Q: The target is a thioredoxin family protein from Agrobacterium, and the binder is a nanobody, which serves as the first baseline.
Target sequence: MEGRRFAAWQSRFAIVDIAAEWCPFCKVIDDKILADPVIKKFLQKIALIKVDVTAMDASNLALLQHLKADGPPTVFVIDTATGHEVYGTRSVGNFDVPHLAGRLRALAA
Starting binder sequence: QVQLQESGGGLVQAGGSLRLSCAVSGITFSTYVMYWYRQAPGKQRELVAIILEDGSTRYADSAKGRFTISRDNTKNTVYLQMDNLKPEDTAVYYCNAADEAAQYWGQGTQVTVSS

Predicted starting complex, target first:
């Protein structure tokens, strides 16, 4: 996947959304949180990268280890120029629109 | 108050078996997805097995063919039967429950597999 390349051309920052079909809160993220008008406005300037770890295979385990995530739900922001996570942006487990919007507000210029 | 209490861990020789239990109170157990995770010393916590609210299961590659997750909704308990244990299975095993609104963790039970 060349997501960093696309994000660097279209957005300085990207939200990484680690999700799986067996993850109950992941549906809330997709259907309610990311669909919220406040969040959709941020997504005009901040790219969204979905990482699907539904398959519990060695490849997805290695990816989770690389991303330092136990599993879904996990959401954080990366700086697309460096590929590094932006400090203080990681959410593990349940969160809501005000929580995510607060983190994105400082990043959208 | 929600409580998840793991039990059944201990010391076992390679090739042996253990059955872990996680007793759950304070939630409507039958509507939760139940998970077993493990964390070996110096390693990141990793997912081992999943049992959905409808009883269907998923396993990590490291567990397939050796571990079996099951649930008993009348006892609010999830189980992990671990067979043909190997030293690399040594870890603290954690029970985790999640639905669309919340998730909860147990305190873990130690499994030690000697060679």
């Amino acid at each position: 996947m060349e997501g960093r390349r696309f994000a660097a051309w279209q957005s300085r920052f990207a939200i990484v959304d680690i999700a799986a079909e067996w993850c109950p809160f992941c549906k809330v993220i997709d259907d309610k949180i990311l669909a919220d008008p406040v969040i959709k406005k941020f997504l005009q300037k901040i790219a969204l990268i979905k990482v699907d770890v539904t398959a519990m295979d060695a490849s997805n385990l290695a990816l989770l280890q690389h991303l330092k995530a136990d599993g879904p739900p996990t959401v954080f922001v990366i700086d697309t120029a460096t590929g590094h996570e932006v400090y203080g942006t990681r959410s593990v487990g349940n969160f809501d629109v005000p929580h995510l919007a607060g983190r994105l507000r400082a990043l959208a210029a | 108050q929600v409580q998840l209490q793991e039990s059944g861990g201990g010391l076992v020789q390679a090739g042996g078996s253990l059955r872990l239990s996680c007793a759950v109170s304070g939630i409507t157990f039958s509507t939760y997805v139940m998970y077993w995770y493990r964390q070996a010393p110096g390693k990141q916590r990793e997912l081992v097995a999943i049992i959905l609210e409808d009883g269907s299961t998923r396993y990590a590659d490291s567990a397939k063919g050796r571990f079996t997750i099951s649930r008993d909704n009348t006892k609010n308990t999830v189980y992990l039967q671990m067979d043909n244990l190997k030293p690399e299975d040594t870890a603290v095993y954690y029970c985790n429950a999640a639905d669309e609104a919340a998730q909860y963790w147990g305190q873990g039970t130690q499994v030690t597999v000697s060679s």
Every structure and every change in binding discussed here is a computational model's prediction, not a laboratory observation. Residues are numbered sequentially along each chain. The first mutant carries two mutations, one in CDR2 and one in CDR3. Tell me if R58Y+E100W compromises predicted binding.

A: No, predicted binding is essentially intact, and the baseline stays as it is. In the baseline, the binder's R58 only grazes the target's W22 and M56, while E100 lies against P24 and V28. Y58 gains a fuller contact with W22, but W100 has only slight contact with P24, F25 and V28. The binder's Y35 also loses its side-chain hydrogen bond to the backbone of W22. The gain at 58 may offset the losses elsewhere, though the pair can't be separated.

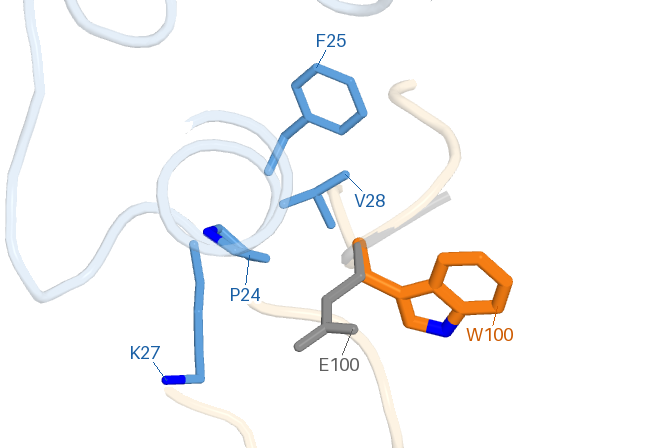
Close-up of the binder's E100W, with the old side chain in gray, the new one in orange and target residues P24, F25, K27 and V28 in blue. Here and below, any dashes link polar atoms that lie close in one sampled model; some don't hold up in repeat predictions, and the text doesn't count them.

Q: Next is a single mutation in CDR3. Does Q103H reduce predicted binding to the target?

A: Yes, the model expects weaker binding, so the baseline is kept. The binder's Q103 starts with only light contact to the target's G93 and N94. With histidine there, the model doesn't settle on a placement it can trust, so there are no new contacts to read. Histidine brings a ring and a different polar group, but the contacts don't explain the loss.

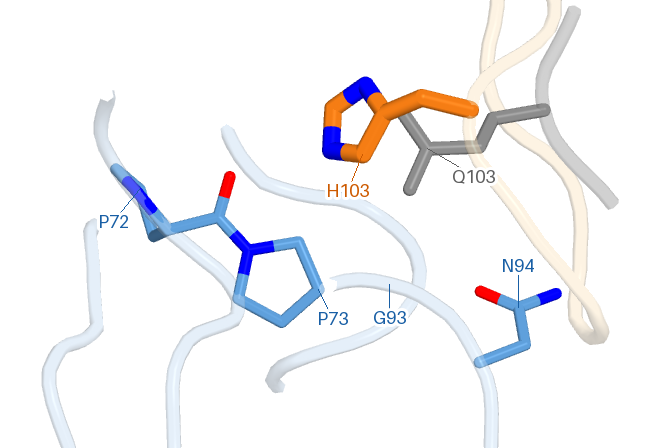
Close-up of the binder's Q103H, with the mutant laid onto the baseline's pose, near target residues P72, P73, G93 and N94.

Q: Now CDR1. Judge the Y35F variant: does predicted binding to the target drop?

A: No, it climbs by a large margin in the prediction, and Y35F becomes the baseline. The binder's Y35 lies against the target's W22 and makes a side-chain hydrogen bond to that residue's backbone. F35 lacks the hydroxyl, so that bond goes, but its ring still rests on W22. The likely reason is that this spot favors a purely hydrophobic ring, and that burying the polar hydroxyl costs more than its hydrogen bond returns.

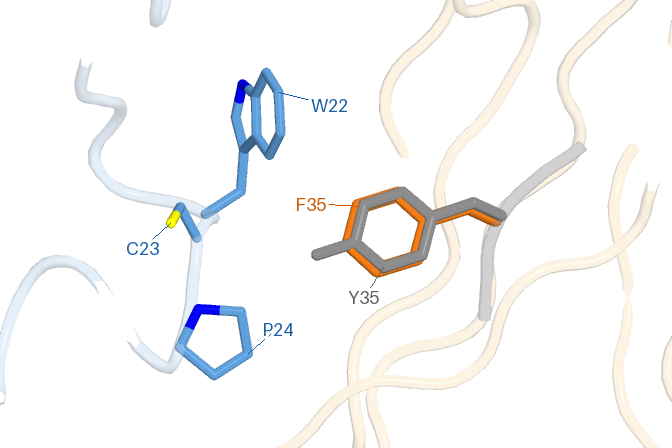
Close-up of the binder's Y35F beside target residues W22, C23 and P24.

Q: On that new baseline, the next mutant changes CDR2 and CDR3 together. What's R58L+Q103R likely to do to binding?

A: Likely diminish it, and by a lot, according to the model; the baseline doesn't change. R58 still brushes the target's W22 and M56, and Q103 has light contact with P73, G93 and N94. Neither L58 nor R103 comes with a dependable placement. One mutation removes a positive charge and the other adds one, but the contacts can't say which matters, or whether both do.

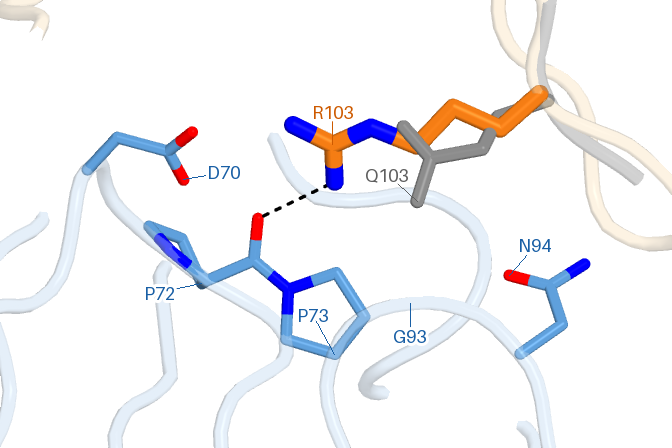
Close-up of the binder's Q103R near target residues D70, P72, P73, G93 and N94.

Q: Another CDR2 and CDR3 pair follows. Is the predicted binding of the binder to the target lower or higher after L52V+Q103V?

A: Much lower, by the model's estimate, so this mutant isn't carried forward. The binder's L52 sits firmly against the target's W22, whereas the shorter V52 just reaches it. V103 keeps light contact with N94 but loses P73 and G93. Elsewhere, R58 gains a salt bridge with the target's E21 and a closer contact with W22. D61 swaps its backbone-to-backbone hydrogen bond with M56 for a side-chain one to the backbone of A58. Lost hydrophobic contact from the smaller side chains may outweigh those gains, but the two mutations aren't isolated.

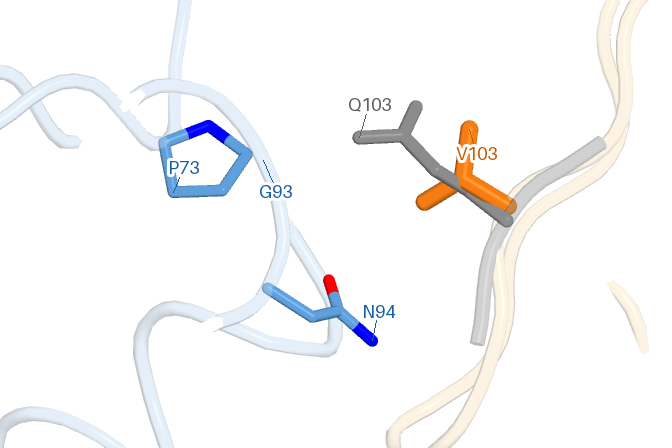
Close-up of the binder's Q103V near target residues P73, G93 and N94.

Q: Two CDR2 positions change in the next mutant. Tell me if I50N+R58Q compromises predicted binding.

A: Yes, binding is predicted to be weaker, and the baseline holds its place. The binder's I50 nestles against the target's W22 and M56. In the mutant, the whole binder sits differently: N50 makes slight contact with D36 and P37, and Q58 grazes P37. A polar asparagine is probably a poor stand-in for isoleucine beside W22, although R58Q could also contribute to the shift.

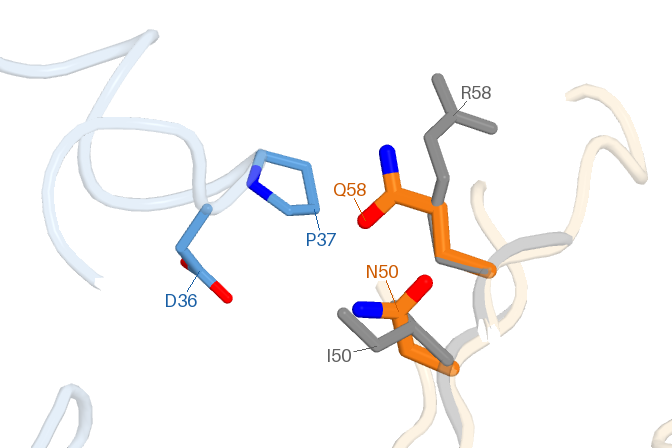
Close-up of the binder's I50N and R58Q, with the old binder laid onto the new pose, near target residues D36 and P37.

Q: Back to CDR3 for a double mutant. Does E100I+A102R reduce predicted binding to the target?

A: Yes, it reduces it sharply in the model, and the baseline stands. The binder's E100 covers the target's P24 and V28; I100 keeps P24 but loses V28. A102 has a light contact with N94, while R102 finds no lasting partner on the target. A long, charged arginine in place of a small alanine may be hard to accommodate here, but the prediction doesn't divide the blame between the two mutations.

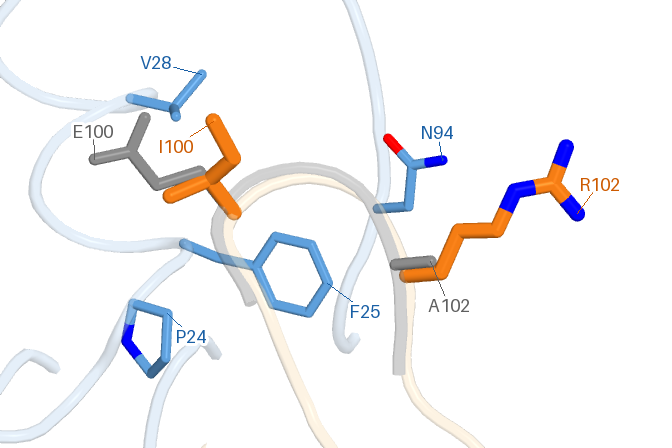
Close-up of the binder's E100I and A102R near target residues P24, F25, V28 and N94.

Q: R58L appeared earlier with a partner; here it stands alone. Judge the R58L variant: does predicted binding to the target drop?

A: Yes, it drops steeply in the prediction, so R58 remains in the baseline. This shows that R58L is enough by itself for a large predicted loss, whatever Q103R adds in the earlier pair. The arginine has only slight contact with the target's W22 and M56, and the model gives no trustworthy placement for the leucine. Such modest contacts don't account for so large a loss.

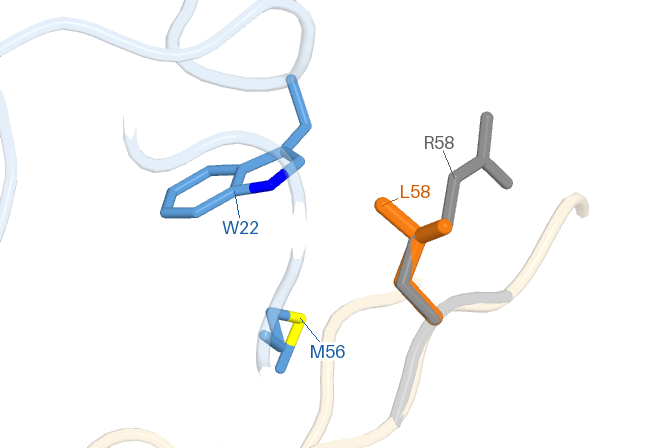
Close-up of the binder's R58L, with the mutant laid onto the baseline's pose, near target residues W22 and M56.

Q: The next mutant revisits CDR1 position 35 and adds a change in CDR2. What's F35W+Y59L likely to do to binding?

A: Likely diminish it, with a large predicted loss; the baseline keeps F35 and Y59. F35 rests on the target's W22, and Y59 lightly meets M56. The model isn't sure where either W35 or L59 goes. Tryptophan is aromatic too, so its greater bulk may be the problem at 35, but Y59L clouds that reading.

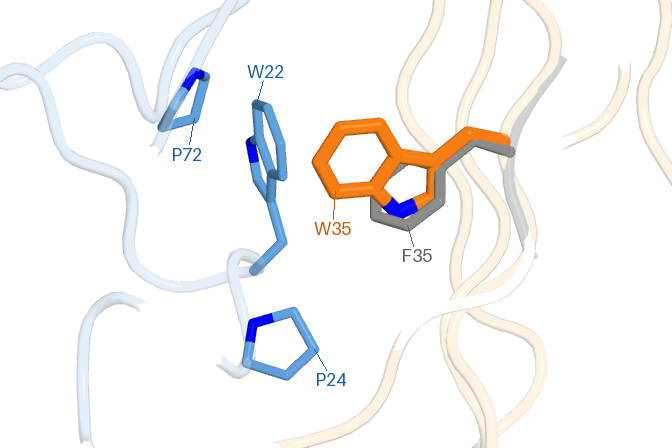
Close-up of the binder's F35W near target residues W22, P24 and P72.

Q: The same two positions change again, with different residues. Is the predicted binding of the binder to the target lower or higher after F35N+Y59F?

A: Lower in the prediction, and the baseline is unchanged. N35 has no stable contact with the target, so the cover F35 gives W22 is gone. F59 keeps the same light touch on M56 that Y59 has. Asparagine is small and polar, a likely poor replacement for a hydrophobic ring. The visible loss is at 35, but Y59F isn't tested alone.

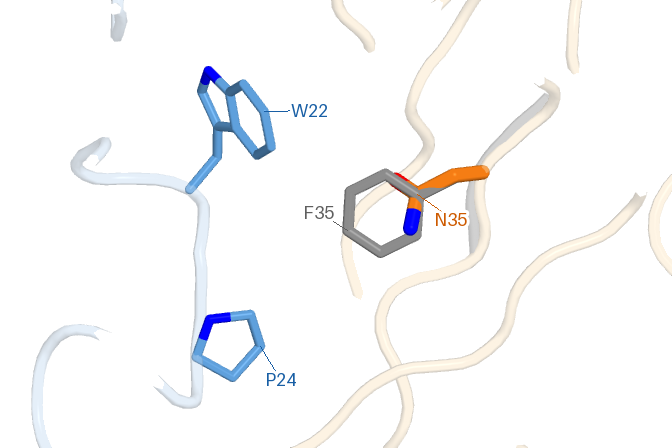
Close-up of the binder's F35N near target residues W22 and P24.

Q: This mutant pairs a CDR2 mutation with one in CDR3. Tell me if Y59Q+D99Y compromises predicted binding.

A: Yes, the model predicts weaker binding, and the baseline stays. Q59 still just meets the target's M56, as Y59 does. The binder's D99 has slight contact with P24 and F25, and Y99 keeps only the P24 part. Next to it, A101 gains contact with F25, but E100 comes away from both P24 and V28. The bulkier tyrosine may disturb the loop around it, though Y59Q can't be ruled out as a contributor.

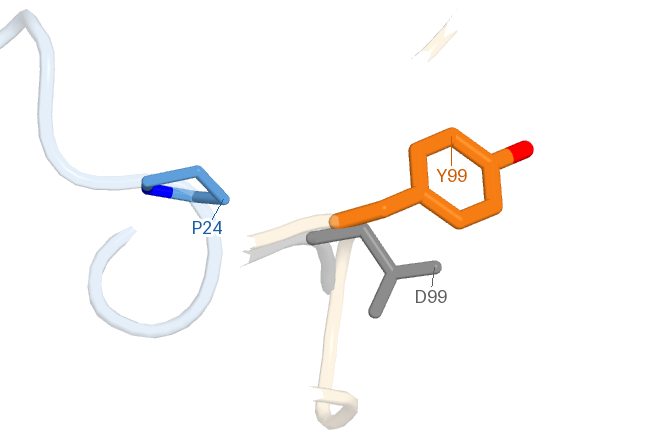
Close-up of the binder's D99Y near target residue P24.

Q: Two CDR3 mutations come next. Does A98Q+Q103Y reduce predicted binding to the target?

A: No, it increases it in the model's view, and this double mutant becomes the baseline. Q98 keeps A98's contact with the target's P24. Q103 has only light contact with P73, G93 and N94, whereas Y103 lies firmly against P73, V92 and G93. The binder's Q44 also trades its side-chain hydrogen bonds to the backbones of L64 and A69 for a backbone one to Q65 and a side-chain one to D70, and it now rests on A69. Tyrosine's larger surface plausibly helps at 103, but A98Q may share the credit.

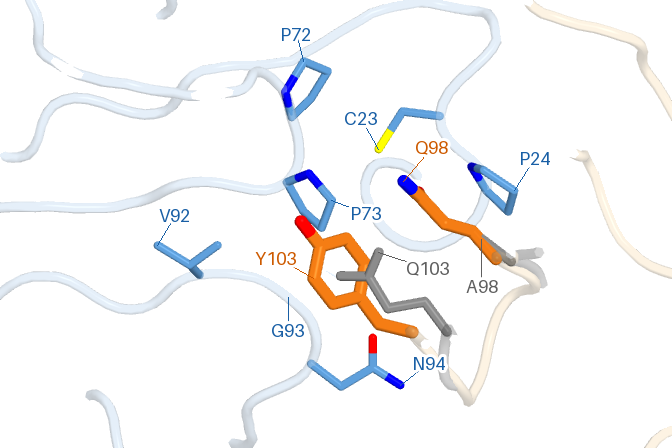
Close-up of the binder's Q103Y and A98Q near target residues C23, P24, P72, P73, V92, G93 and N94.

Q: With those two mutations in the baseline, neighboring CDR3 positions are changed. Judge the D99M+E100L variant: does predicted binding to the target drop?

A: Yes, it drops in the prediction, and the baseline keeps D99 and E100. M99 still makes slight contact with the target's P24 and F25, much as D99 does. E100 covers P24 and V28, while L100 holds on to V28 alone. Losing the P24 contact may contribute, but the two mutations arrive together.

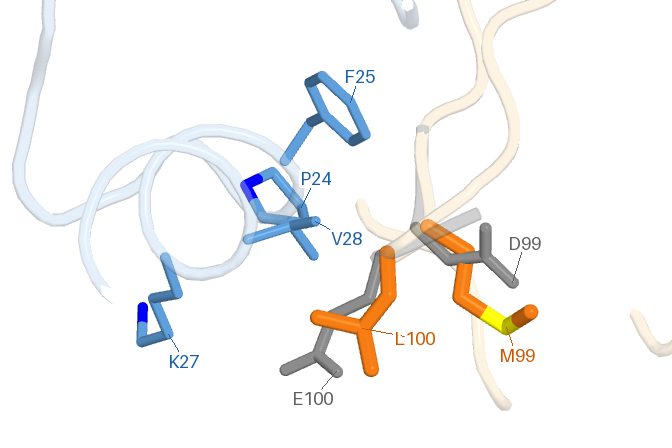
Close-up of the binder's E100L and D99M near target residues P24, F25, K27 and V28.

Q: Position 103 changes again, this time from tyrosine. What's Y103R likely to do to binding?

A: Likely nothing much: the model ranks it about level, and Y103 stays in the baseline. R103 still lies along the target's P73 and G93 but gives up V92, and the binder's E46 loses its contact with L61. Arginine is long enough to cover much of the same surface, which may be why the predicted cost is so small.

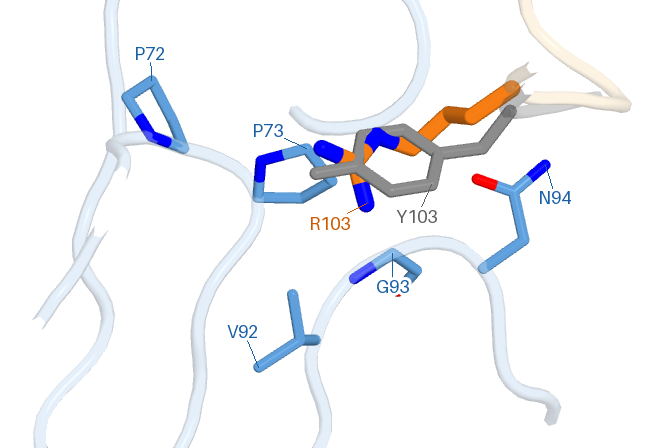
Close-up of the binder's Y103R near target residues P72, P73, V92, G93 and N94.

Q: A conservative CDR1 change follows. Is the predicted binding of the binder to the target lower or higher after V33I?

A: Neither; it is essentially the same in the prediction, and V33 is retained. Both valine and isoleucine sit against the target's P24. Isoleucine is slightly larger but picks up no new contact, which fits the flat result.

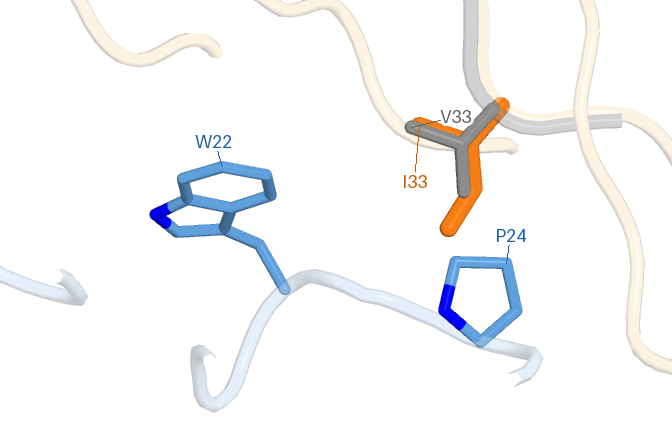
Close-up of the binder's V33I near target residues W22 and P24.

Q: Now a lone mutation near the end of CDR3. Tell me if A102V compromises predicted binding.

A: No, predicted binding is about the same, and the baseline keeps A102. Alanine and valine both have just a light contact with the target's N94. Valine is still fairly small and uncharged, so it probably asks little of its surroundings.

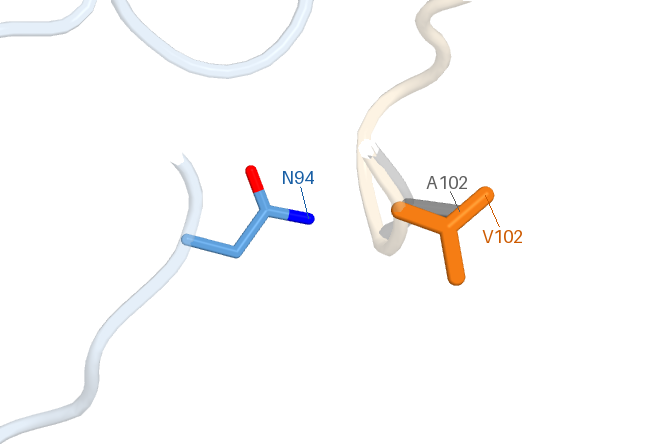
Close-up of the binder's A102V near target residue N94.

Q: The next mutant joins a CDR2 mutation to one in CDR3. Does I50L+D99S reduce predicted binding to the target?

A: No, the model predicts an increase, and this double mutant becomes the baseline. L50 stays against the target's W22 but loses I50's contact with M56. S99 keeps D99's slight contacts with P24 and F25 and adds one with N94. Beside it, the backbone of E100 gains a hydrogen bond to N94. Small, neutral serine may let the loop settle closer to N94, but the share owed to I50L is unknown.

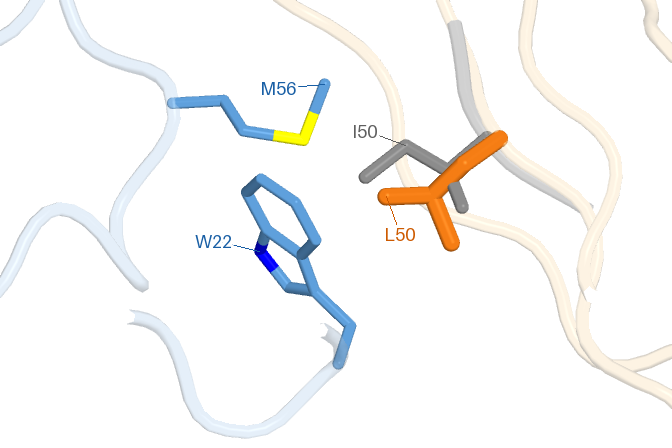
Close-up of the binder's I50L near target residues W22 and M56.

Q: Which design is the overall best, then?

A: It is this last baseline, carrying Y35F, I50L, A98Q, D99S and Q103Y. Its predicted binding is far better than the starting design's, and the model is confident of its interface.
Best binder sequence: QVQLQESGGGLVQAGGSLRLSCAVSGITFSTYVMFWYRQAPGKQRELVALILEDGSTRYADSAKGRFTISRDNTKNTVYLQMDNLKPEDTAVYYCNAQSEAAYYWGQGTQVTVSS

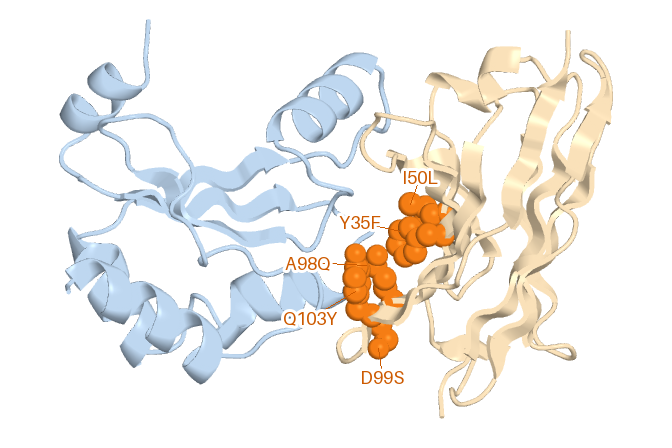
The whole complex, with the target in pale blue, the binder in pale orange and the side chains that differ from the start as orange spheres.

Q: What does this target want from a binder?

A: The predictions favor a hydrophobic surface over the target's W22. Position 35 is the clearest case: phenylalanine does far better than tyrosine, while tryptophan and asparagine fall short in double mutants. Position 50 suits isoleucine or leucine, and the one mutant with asparagine there is predicted to be worse. Leucine at 52 is worth keeping, since shortening it to valine features in a much weaker pair.

Around P24 and V28, valine or isoleucine serves at 33, and glutamate is the safest choice at 100. Isoleucine and leucine at 100 appear only in weaker doubles, and tryptophan in a neutral one. At 99, small serine appears in an improved mutant, while tyrosine and methionine appear in weaker ones. Glutamine at 98 is compatible with good predicted binding, but its own effect is unknown.

Near P73 and G93, position 103 favors a large side chain that can spread over the surface. Tyrosine and arginine score about equally in the improved background, but histidine is predicted to be worse than the original glutamine, so a ring alone isn't enough. At 102, alanine or valine is fine, and arginine is a risk seen only in a pair.

Arginine at 58 deserves caution. Leucine there is costly by itself, yet tyrosine is tolerated alongside E100W, so positive charge can't be called essential. Finally, the framework helps hold the edge of the site: R45 forms a salt bridge with the target's D70, Q44 bonds to Q65 and D70, and D61 pairs with the backbone of M56. None of these three is mutated here, so keeping them is a sensible default, not a tested rule.